# Nanobody substitutions against a Nitrospinaceae cyclic nucleotide-binding protein

The target is a cyclic nucleotide-binding domain-containing protein from Nitrospinaceae.

Target sequence: MDNHFITFNKDEIIFLEGQSSDCAYIIESGKVGIYREDSLGNRFLVRELGNKELFGEMSLIDKYPRSATAIALKNTRCMIVERSRFDYMTKFHPHFTVSLIKSLTERLRATIARLNKAEPSRKGGLAIKTTVSDYYDIKGG

Starting nanobody (VHH), numbered sequentially: QVQLQESGGGLVQPGGSLRLSCAASGSIDGILGRGWYRQPPGKQREWVATIFANGKTQYADSVKGRFAISRDNAKNTVYLQMNDLKPEDTAVYYCNAFTRLWNSWGQGTQVTVSS

Backbone model:
């Protein structure tokens, strides 16, 4: 199965909050900002993501529309993780699924800690840098 | 900053067509794209189509091939041509305009597809 790659120029939108999609992305090179919108329409940078990090996976897990906007912060090359590939990995590579759960748990704990302490200075949030990219890109790209 | 006004909604029979317009006034500097969302009765708002500053377009799968987004930069207006309308296209349609830092919305226009 061939890996599909896509490139984004700086400031290019990768996906918009509310869009439906059946894919996620792994950063091969570059940087991505994850933004959420407040009730007044202002966007806040939640996380910055770098090489080997996965994003956009929540739509594959819960089938809901994109919960955030992803924007390339510099020239960025991503591997596309299509739903069929994601489903294959969860079916045949249970360690992949455990790694994903661990990463989401770490994100949840960081969010809870932030809410309890009201920490305004935590820029970019907690990035998911997990073994998930290792399972997906074992043979190199 | 940017003010958006939708128009062109109405009642249409299945298989019919409508064209929605979204006129923008105010500052458009730094806009990365403009688009359309819709909120069907009793459901959450869902994405329909986007036209980016570089001219690229994207569509939700449910409308691909039937809807076309376009823009007229001289009139600062974005359009949504909706063809082969179906009852499930019934919704309030909202246009938006966005930059990296903000997302502005229009007030919405009702589209009803019913026999």
């Amino acid at each position: 199965m061939d890996n599909h790659f896509i490139t984004f120029n700086k400031d290019e939108i990768i996906f918009l909050e509310g869009q439906s999609s059946d894919c996620a992305y792994i950063i091969e090179s570059g940087k991505v900002g994850i933004y959420r919108e407040d009730s007044l329409g202002n966007r806040f940078l939640v996380r910055e993501l770098g090489n080997k990090e996965l994003f956009g996976e929540m739509s594959l897990i819960d089938k809901y529309p994109r919960s955030a906007t992803a924007i390339a912060l510099k020239n960025t090359r991503c591997m596309i993780v299509e739903r069929s590939r994601f489903d294959y990995m969860t079916k045949f590579h249970p360690h992949f699924t455990v790694s994903l759960i661990k990463s989401l748990t770490e994100r949840l704990r960081a969010t809870i800690a932030r809410l309890n302490k009201a920490e305004p200075s935590r820029k970019g949030g907690l990035a998911i840098k997990t073994t998930v990219s290792d399972y997906y890109d074992i043979k190199g790209g | 900053q940017v003010q958006l006004q939708e128009s062109g909604g109405g009642l249409v029979q299945p298989g019919g067509s409508l064209r929605l317009s979204c006129a923008a006034s105010g500052s458009i500097d730094g806009i990365l794209g403009r688009g359309w969302y819709r909120q069907p009765p009793g459901k959450q708002r869902e994405w329909v189509a986007t036209i980016f500053a570089n001219g690229k377009t994207q569509y939700a799968d449910s409308v691909k091939g039937r809807f076309a987004i376009s823009r007229d930069n001289a009139k600062n207006t974005v359009y949504l041509q909706m063809n082969d309308l179906k009852p499930e296209d019934t919704a309030v349609y909202y246009c938006n305009a966005f930059t990296r830092l903000w997302n502005s919305w229009g007030q919405g226009t009702q589209v009803t597809v019913s026999s």

All structures and effects on binding described here are computed by a model, not measured.

## CDR3 and the edge of CDR2

The first variant combines R100Y and N103S in CDR3, and it ranks better than the starting nanobody. R100 forms a salt bridge with target D11 and lies against target Y35 and I71. Tyrosine replaces the salt bridge with a hydrogen bond, keeps those neighbours and also reaches target L73. S103 preserves the hydrogen bonds to target E37 and the G41 backbone, with less packing against E37.

A ring with a polar tip plausibly suits this hydrophobic patch bordered by an acid, though neither substitution is tested alone. The pair is carried forward into the template, the best design so far, from which each new variant is made.

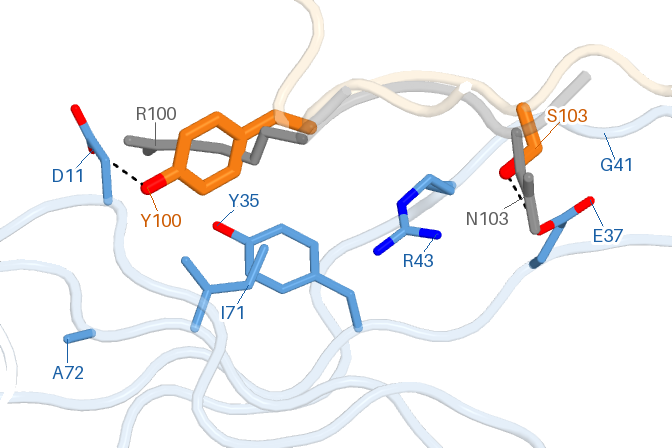
R100Y and N103S, with old side chains in gray, new ones in orange and target residues, including D11, Y35, E37 and I71, in blue. Each close-up shows one of several predicted models, with close polar atoms joined by dashes; the discussion ignores those that don't recur across predictions.

T50I, in CDR2, is predicted to impair binding severely. Both side chains touch target L16, but the nanobody settles differently: its Y37 loses a hydrogen bond to the backbone of target E17, and its F52 leaves L16. The extra bulk may not fit, even beside a hydrophobic partner. T50 stays.

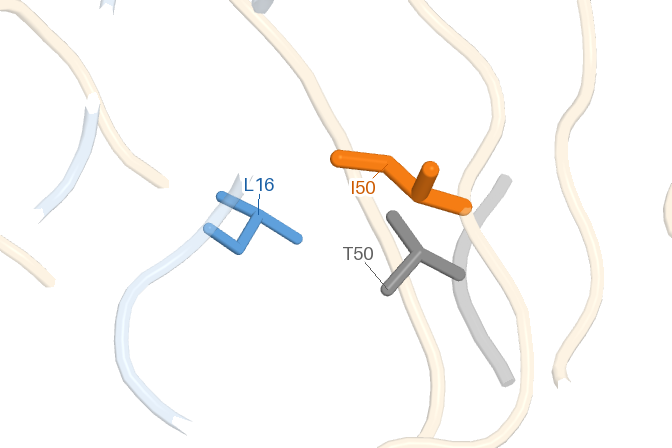
T50I beside target L16.

With Y100F, the nanobody is expected to be a far weaker binder. The substitution removes only the hydroxyl that bonds to target D11, yet the model can no longer place the nanobody reliably. With no new contacts to compare, it is unclear whether that lost bond is the cause. The template keeps Y100.

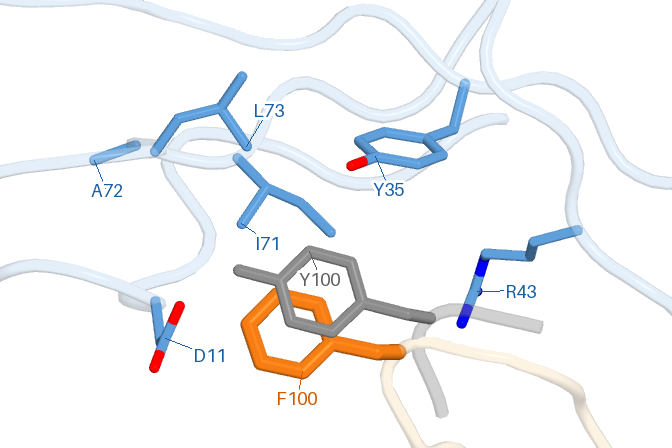
Y100F with target D11, Y35, I71 and L73.

The CDR2 substitution K56R ranks worse. Lysine makes a salt bridge with target E12, whereas arginine bonds to the backbone of target I13. The charge is the same, but the longer, flatter side chain apparently pairs less well with the acid, so K56 remains.

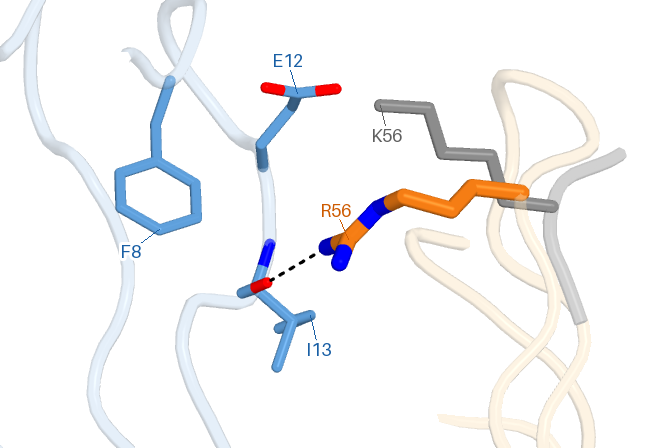
K56R near target F8, E12 and I13.

## Around target G41 to R43

L101T, in CDR3, is predicted to improve binding. Either residue makes the same backbone hydrogen bond with target R43, which lies in a strand. The gains come elsewhere, as binder W47 meets target G18 and binder F98 meets R43. Threonine is β-branched and favors extended backbones, so it may help CDR3 lie along that strand. T101 joins the template.

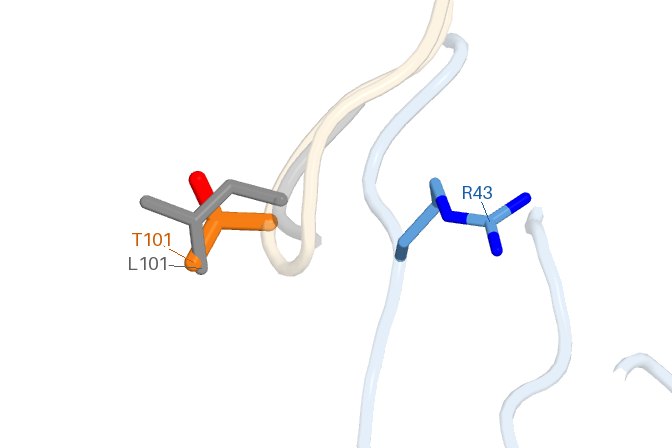
L101T alongside target R43.

Pairing L32K in CDR1 with W102R in CDR3 makes the nanobody much less likely to bind, by the model. L32 rests against target I13, which lysine only grazes. W102 has little contact with target G41 and R43, while arginine forms hydrogen bonds with target L40, N42 and R43.

Despite those additions, binder T50, F98 and Y100 lose interactions with target L16, R43 and D11, respectively. A charge beside hydrophobic I13 is a plausible problem, but this variant cannot separate the substitutions. Neither is kept.

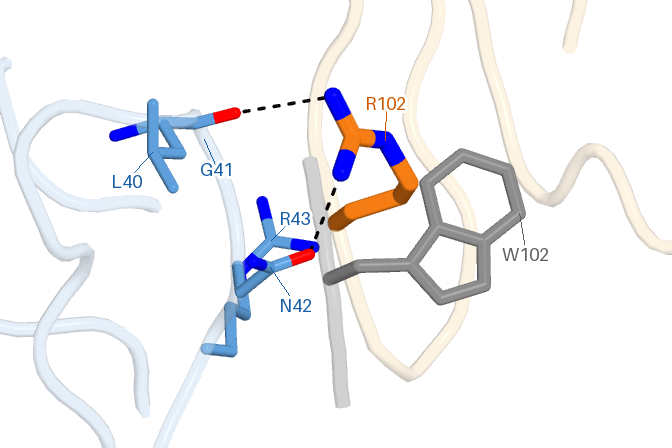
W102R with target L40, G41, N42 and R43.

## CDR2 and the surface from target E12 to Q19

F52Y in CDR2, together with W102R, is predicted to be damaging. Y52 retains phenylalanine's contacts with target I13 and L16 and adds a hydrogen bond to target Q19. R102 again bonds to target N42 and R43.

Meanwhile, binder W47 and F98 come away from target G18 and R43, and binder W105 loses a hydrogen bond to target E37. The new bonds seem not to repay those losses, and the template is unchanged.

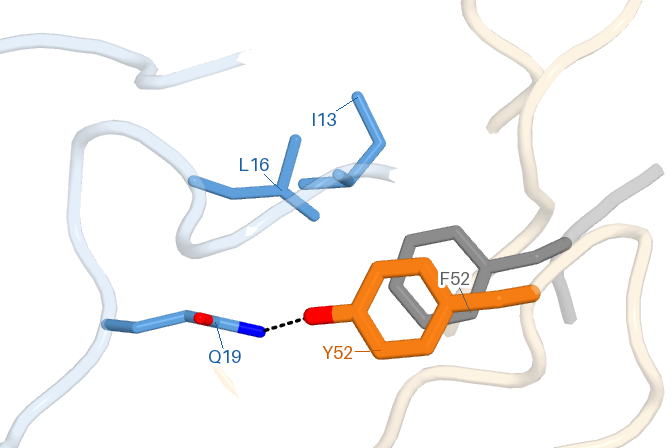
F52Y with target I13, L16 and Q19.

N54S is predicted to be tolerated, ranking about level with the template. This CDR2 asparagine only brushes target E12, and serine has no consistent partner, so there is probably little to lose. With no gain either, N54 stays.

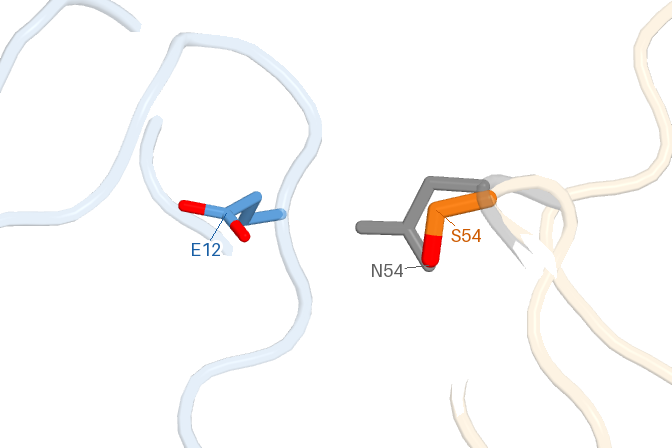
N54S near target E12.

The F52V variant is expected to be a weaker binder. Phenylalanine spans target I13 and L16, but valine reaches only I13. The smaller side chain presumably covers less of this hydrophobic surface and offers nothing in exchange, and it is not adopted.

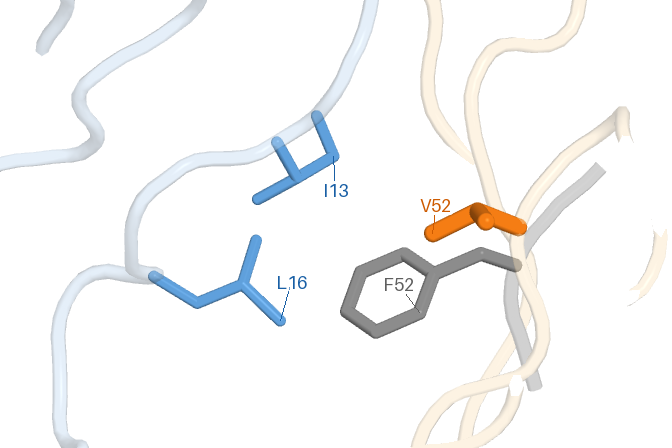
F52V beside target I13 and L16.

Combining F52Y with the CDR3 substitution F98N is predicted to be advantageous. Y52 stays on target I13 and trades contact with target L16 for a hydrogen bond to Q19. N98 gives up phenylalanine's contact with I13, remains against target L16 and R43, and adds a hydrogen bond to R43.

The surroundings adjust as well. Binder L32 reaches target I71, binder Y100 bonds to the backbone of target A72, and binder T50 switches from touching L16 to bonding with Q19. Binder Q58 loses its own bond to Q19, and binder W47 leaves target G18.

A smaller, polar residue at 98 may let the loops settle into a better hydrogen-bond network. Still, F52Y has fared differently with different partners, and neither substitution can take sole credit. Both enter the template.

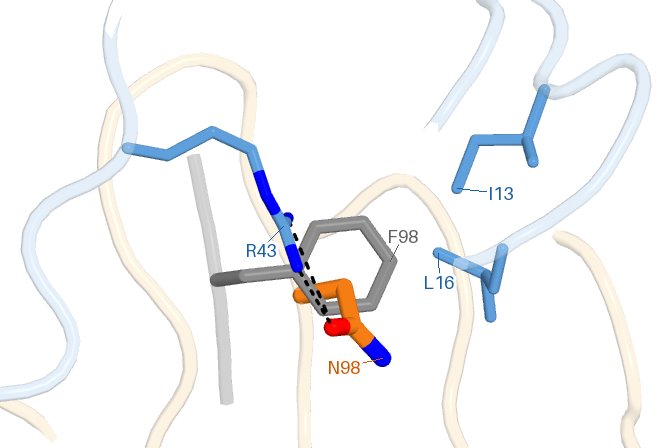
F98N with target I13, L16 and R43.

Y52E with T101I ranks far worse. Glutamate bonds to the backbone of target I13, but it gives up the ring's packing there and the bond to target Q19, and it puts a negative charge near target E12. I101 keeps the backbone bond to target R43, although binder W102 loses its own, and binder T50 lets go of Q19.

Charge repulsion and lost packing are likely contributors, with a role for I101 not excluded. Y52 and T101 remain.

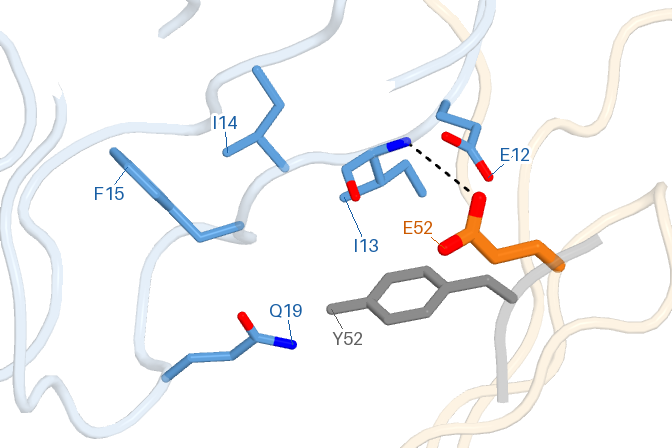
Y52E among target E12, I13, I14, F15 and Q19.

## CDR1 beside target I13 and I71

On its own, L32K is predicted to be highly damaging. Leucine now sits among target D11, I13 and I71, whereas lysine keeps only I13. Binder Y100 also loses its bond to D11 and its contact with target Y35, and binder N54 loses a bond it makes to target E12 in this template. Binder Y37 regains its bond to target E17.

Lysine might look like a partner for D11, but no salt bridge appears. Leucine's nonpolar shape seems to matter more, perhaps partly by supporting Y100, and L32 is retained.

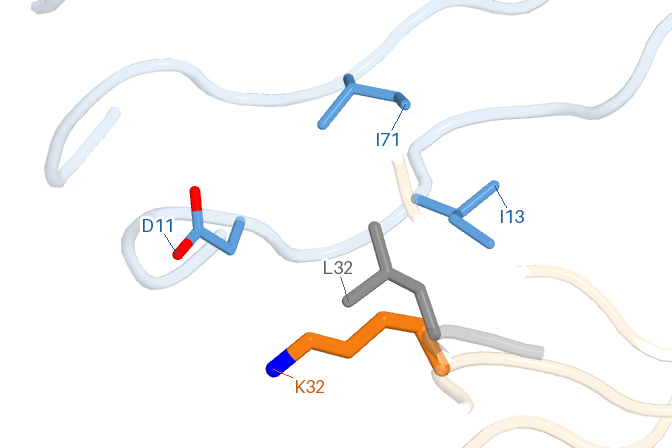
L32K with target D11, I13 and I71.

A variant carrying L32F and W102R is expected to be a much weaker binder. Phenylalanine touches the same target residues as leucine, and arginine adds contacts along target L40, G41 and N42. However, the nanobody moves on the target. Binder W47 and T50 lose target Q19, while binder Y52 slides from lying against target I13 to lying against E12, now bonding to the I13 backbone.

The larger ring may be forcing this movement, though the pair leaves that unproven. Both substitutions are dropped.

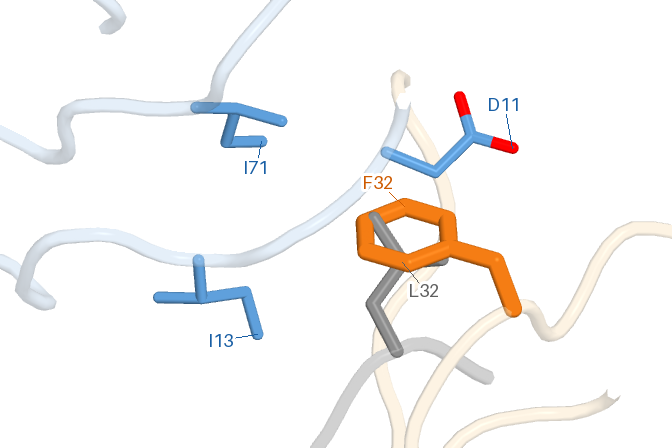
L32F with target D11, I13 and I71.

## CDR3 from target D11 and Y35 to G41

By the model, the Y100N and S103L variant is less likely to bind. Asparagine only skims the patch around target D11, Y35 and I71, and tyrosine's hydrogen bonds to D11 and A72 disappear. L103 holds the backbone bond to target G41 but can merely lean on target E37, where serine offers a hydrogen bond.

Elsewhere, binder Y37 and Q58 gain bonds while N54 and W102 lose them. Either substitution could account for the decline, and the template takes neither.

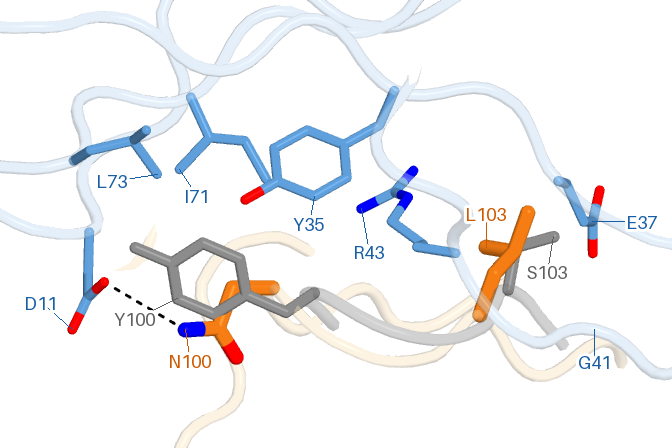
Y100N and S103L with target D11, Y35, E37, G41 and I71.

N98I plus Y100L is predicted to impair binding. Isoleucine still contacts target L16 and R43 but cannot supply asparagine's side-chain hydrogen bond. Leucine keeps target Y35 and I71 while losing D11, A72 and L73. New contacts from binder Y37, T50 and S103 apparently do not compensate, so N98 and Y100 stay.

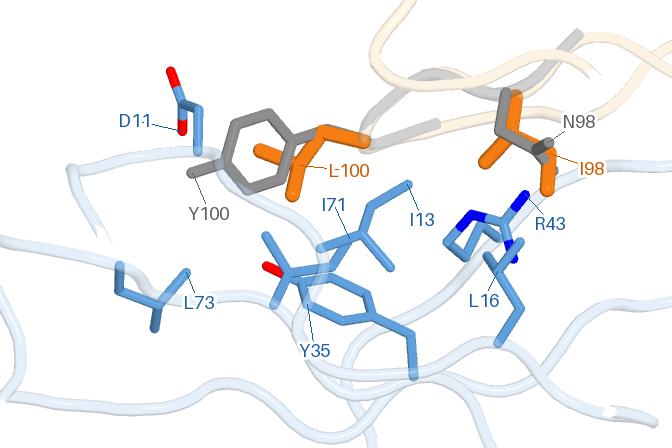
N98I and Y100L with target D11, L16, Y35, R43 and I71.

W102R alone ranks about the same as the template. The backbone bond to target R43 persists, and arginine adds hydrogen bonds to target N42 and the L40 backbone. Such bonds may gain little if they simply replace bonds to water.

This result suggests that L32K, F52Y and L32F drive the declines when paired with W102R, although the first two pairs use an earlier template. W102 is kept.

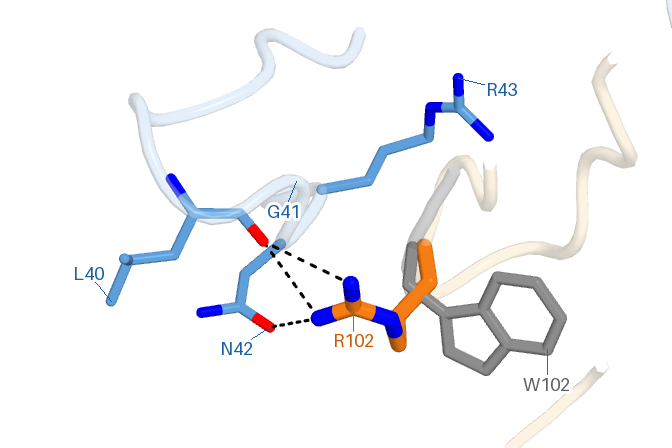
W102R alongside target L40, G41, N42 and R43.

Y100M leaves predicted binding essentially unchanged. Methionine lies against target D11, Y35 and I71, without tyrosine's hydrogen bonds or its reach to target L73, and binder Y37 regains its bond to the backbone of target E17.

The hydroxyl is therefore dispensable in this template, and its absence alone is a poor explanation for Y100F. A flexible chain may adapt to the patch in a way that a rigid ring without a polar tip cannot. The template keeps tyrosine.

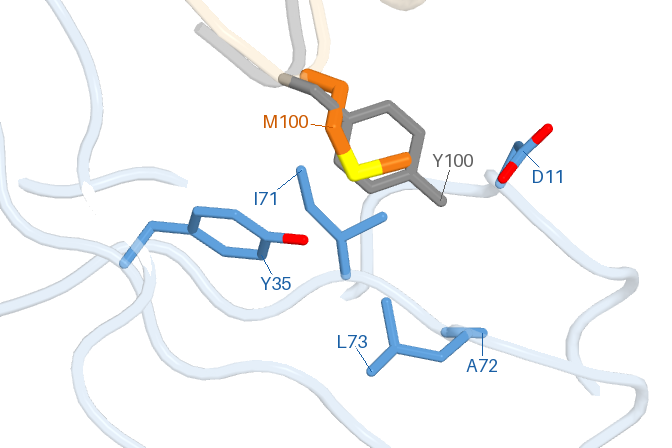
Y100M with target D11, Y35, I71, A72 and L73.

Together, L32S and Y100A rank worse. Serine touches target I13 but no longer D11 or I71. Alanine touches D11 and I71 but loses target Y35, L73 and tyrosine's hydrogen bonds. Binder N54 also loses its bond to target E12. Framework residues Y37, W47 and Q58 pick up contacts, but shrinking both side chains probably leaves the shared patch underfilled. Neither is carried forward.

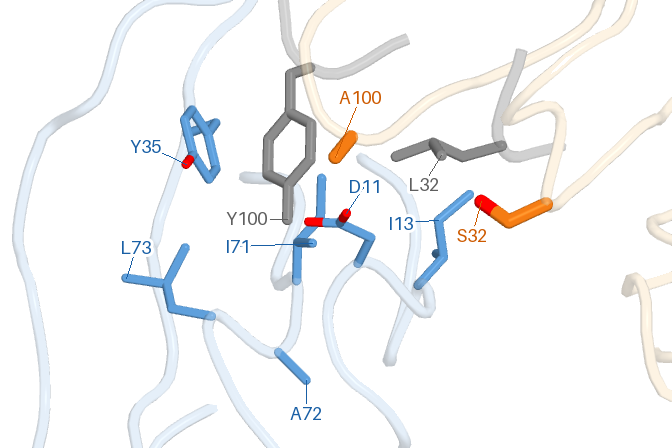
L32S and Y100A with target D11, I13, Y35 and I71.

## The whole interface

The best design overall carries F52Y, F98N, R100Y, L101T and N103S. It ranks far better than the starting nanobody, and its interface is predicted with confidence.

Final sequence: QVQLQESGGGLVQPGGSLRLSCAASGSIDGILGRGWYRQPPGKQREWVATIYANGKTQYADSVKGRFAISRDNAKNTVYLQMNDLKPEDTAVYYCNANTYTWSSWGQGTQVTVSS

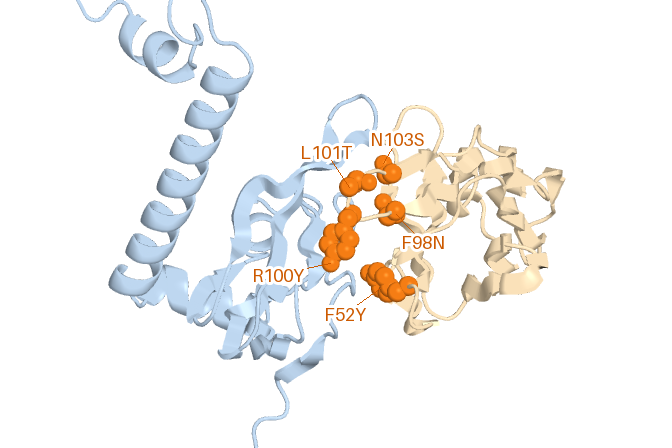
The final complex, with the target in pale blue, the binder in pale orange and side chains that differ from the start as orange spheres.

The predictions favor a binder that covers target D11, I13, Y35 and I71 using leucine at 32 and tyrosine or methionine at 100. Its CDR3 backbone, from 99 to 103, bonds to target G41 and R43, with threonine preferred over leucine at 101 and a small polar residue at 103 to meet target E37. Y52 and N98 are favored as a pair, combining hydrophobic contact with hydrogen bonds to target Q19 and R43. Threonine is preferred over isoleucine at 50, and lysine over arginine at 56, while 54 accepts serine and 102 accepts arginine.

The model disfavors lysine at 32, valine at 52 and phenylalanine at 100. On the less direct evidence of paired substitutions, it also disfavors an aromatic ring at 32, short side chains at 100 and an acid at 52, next to target E12.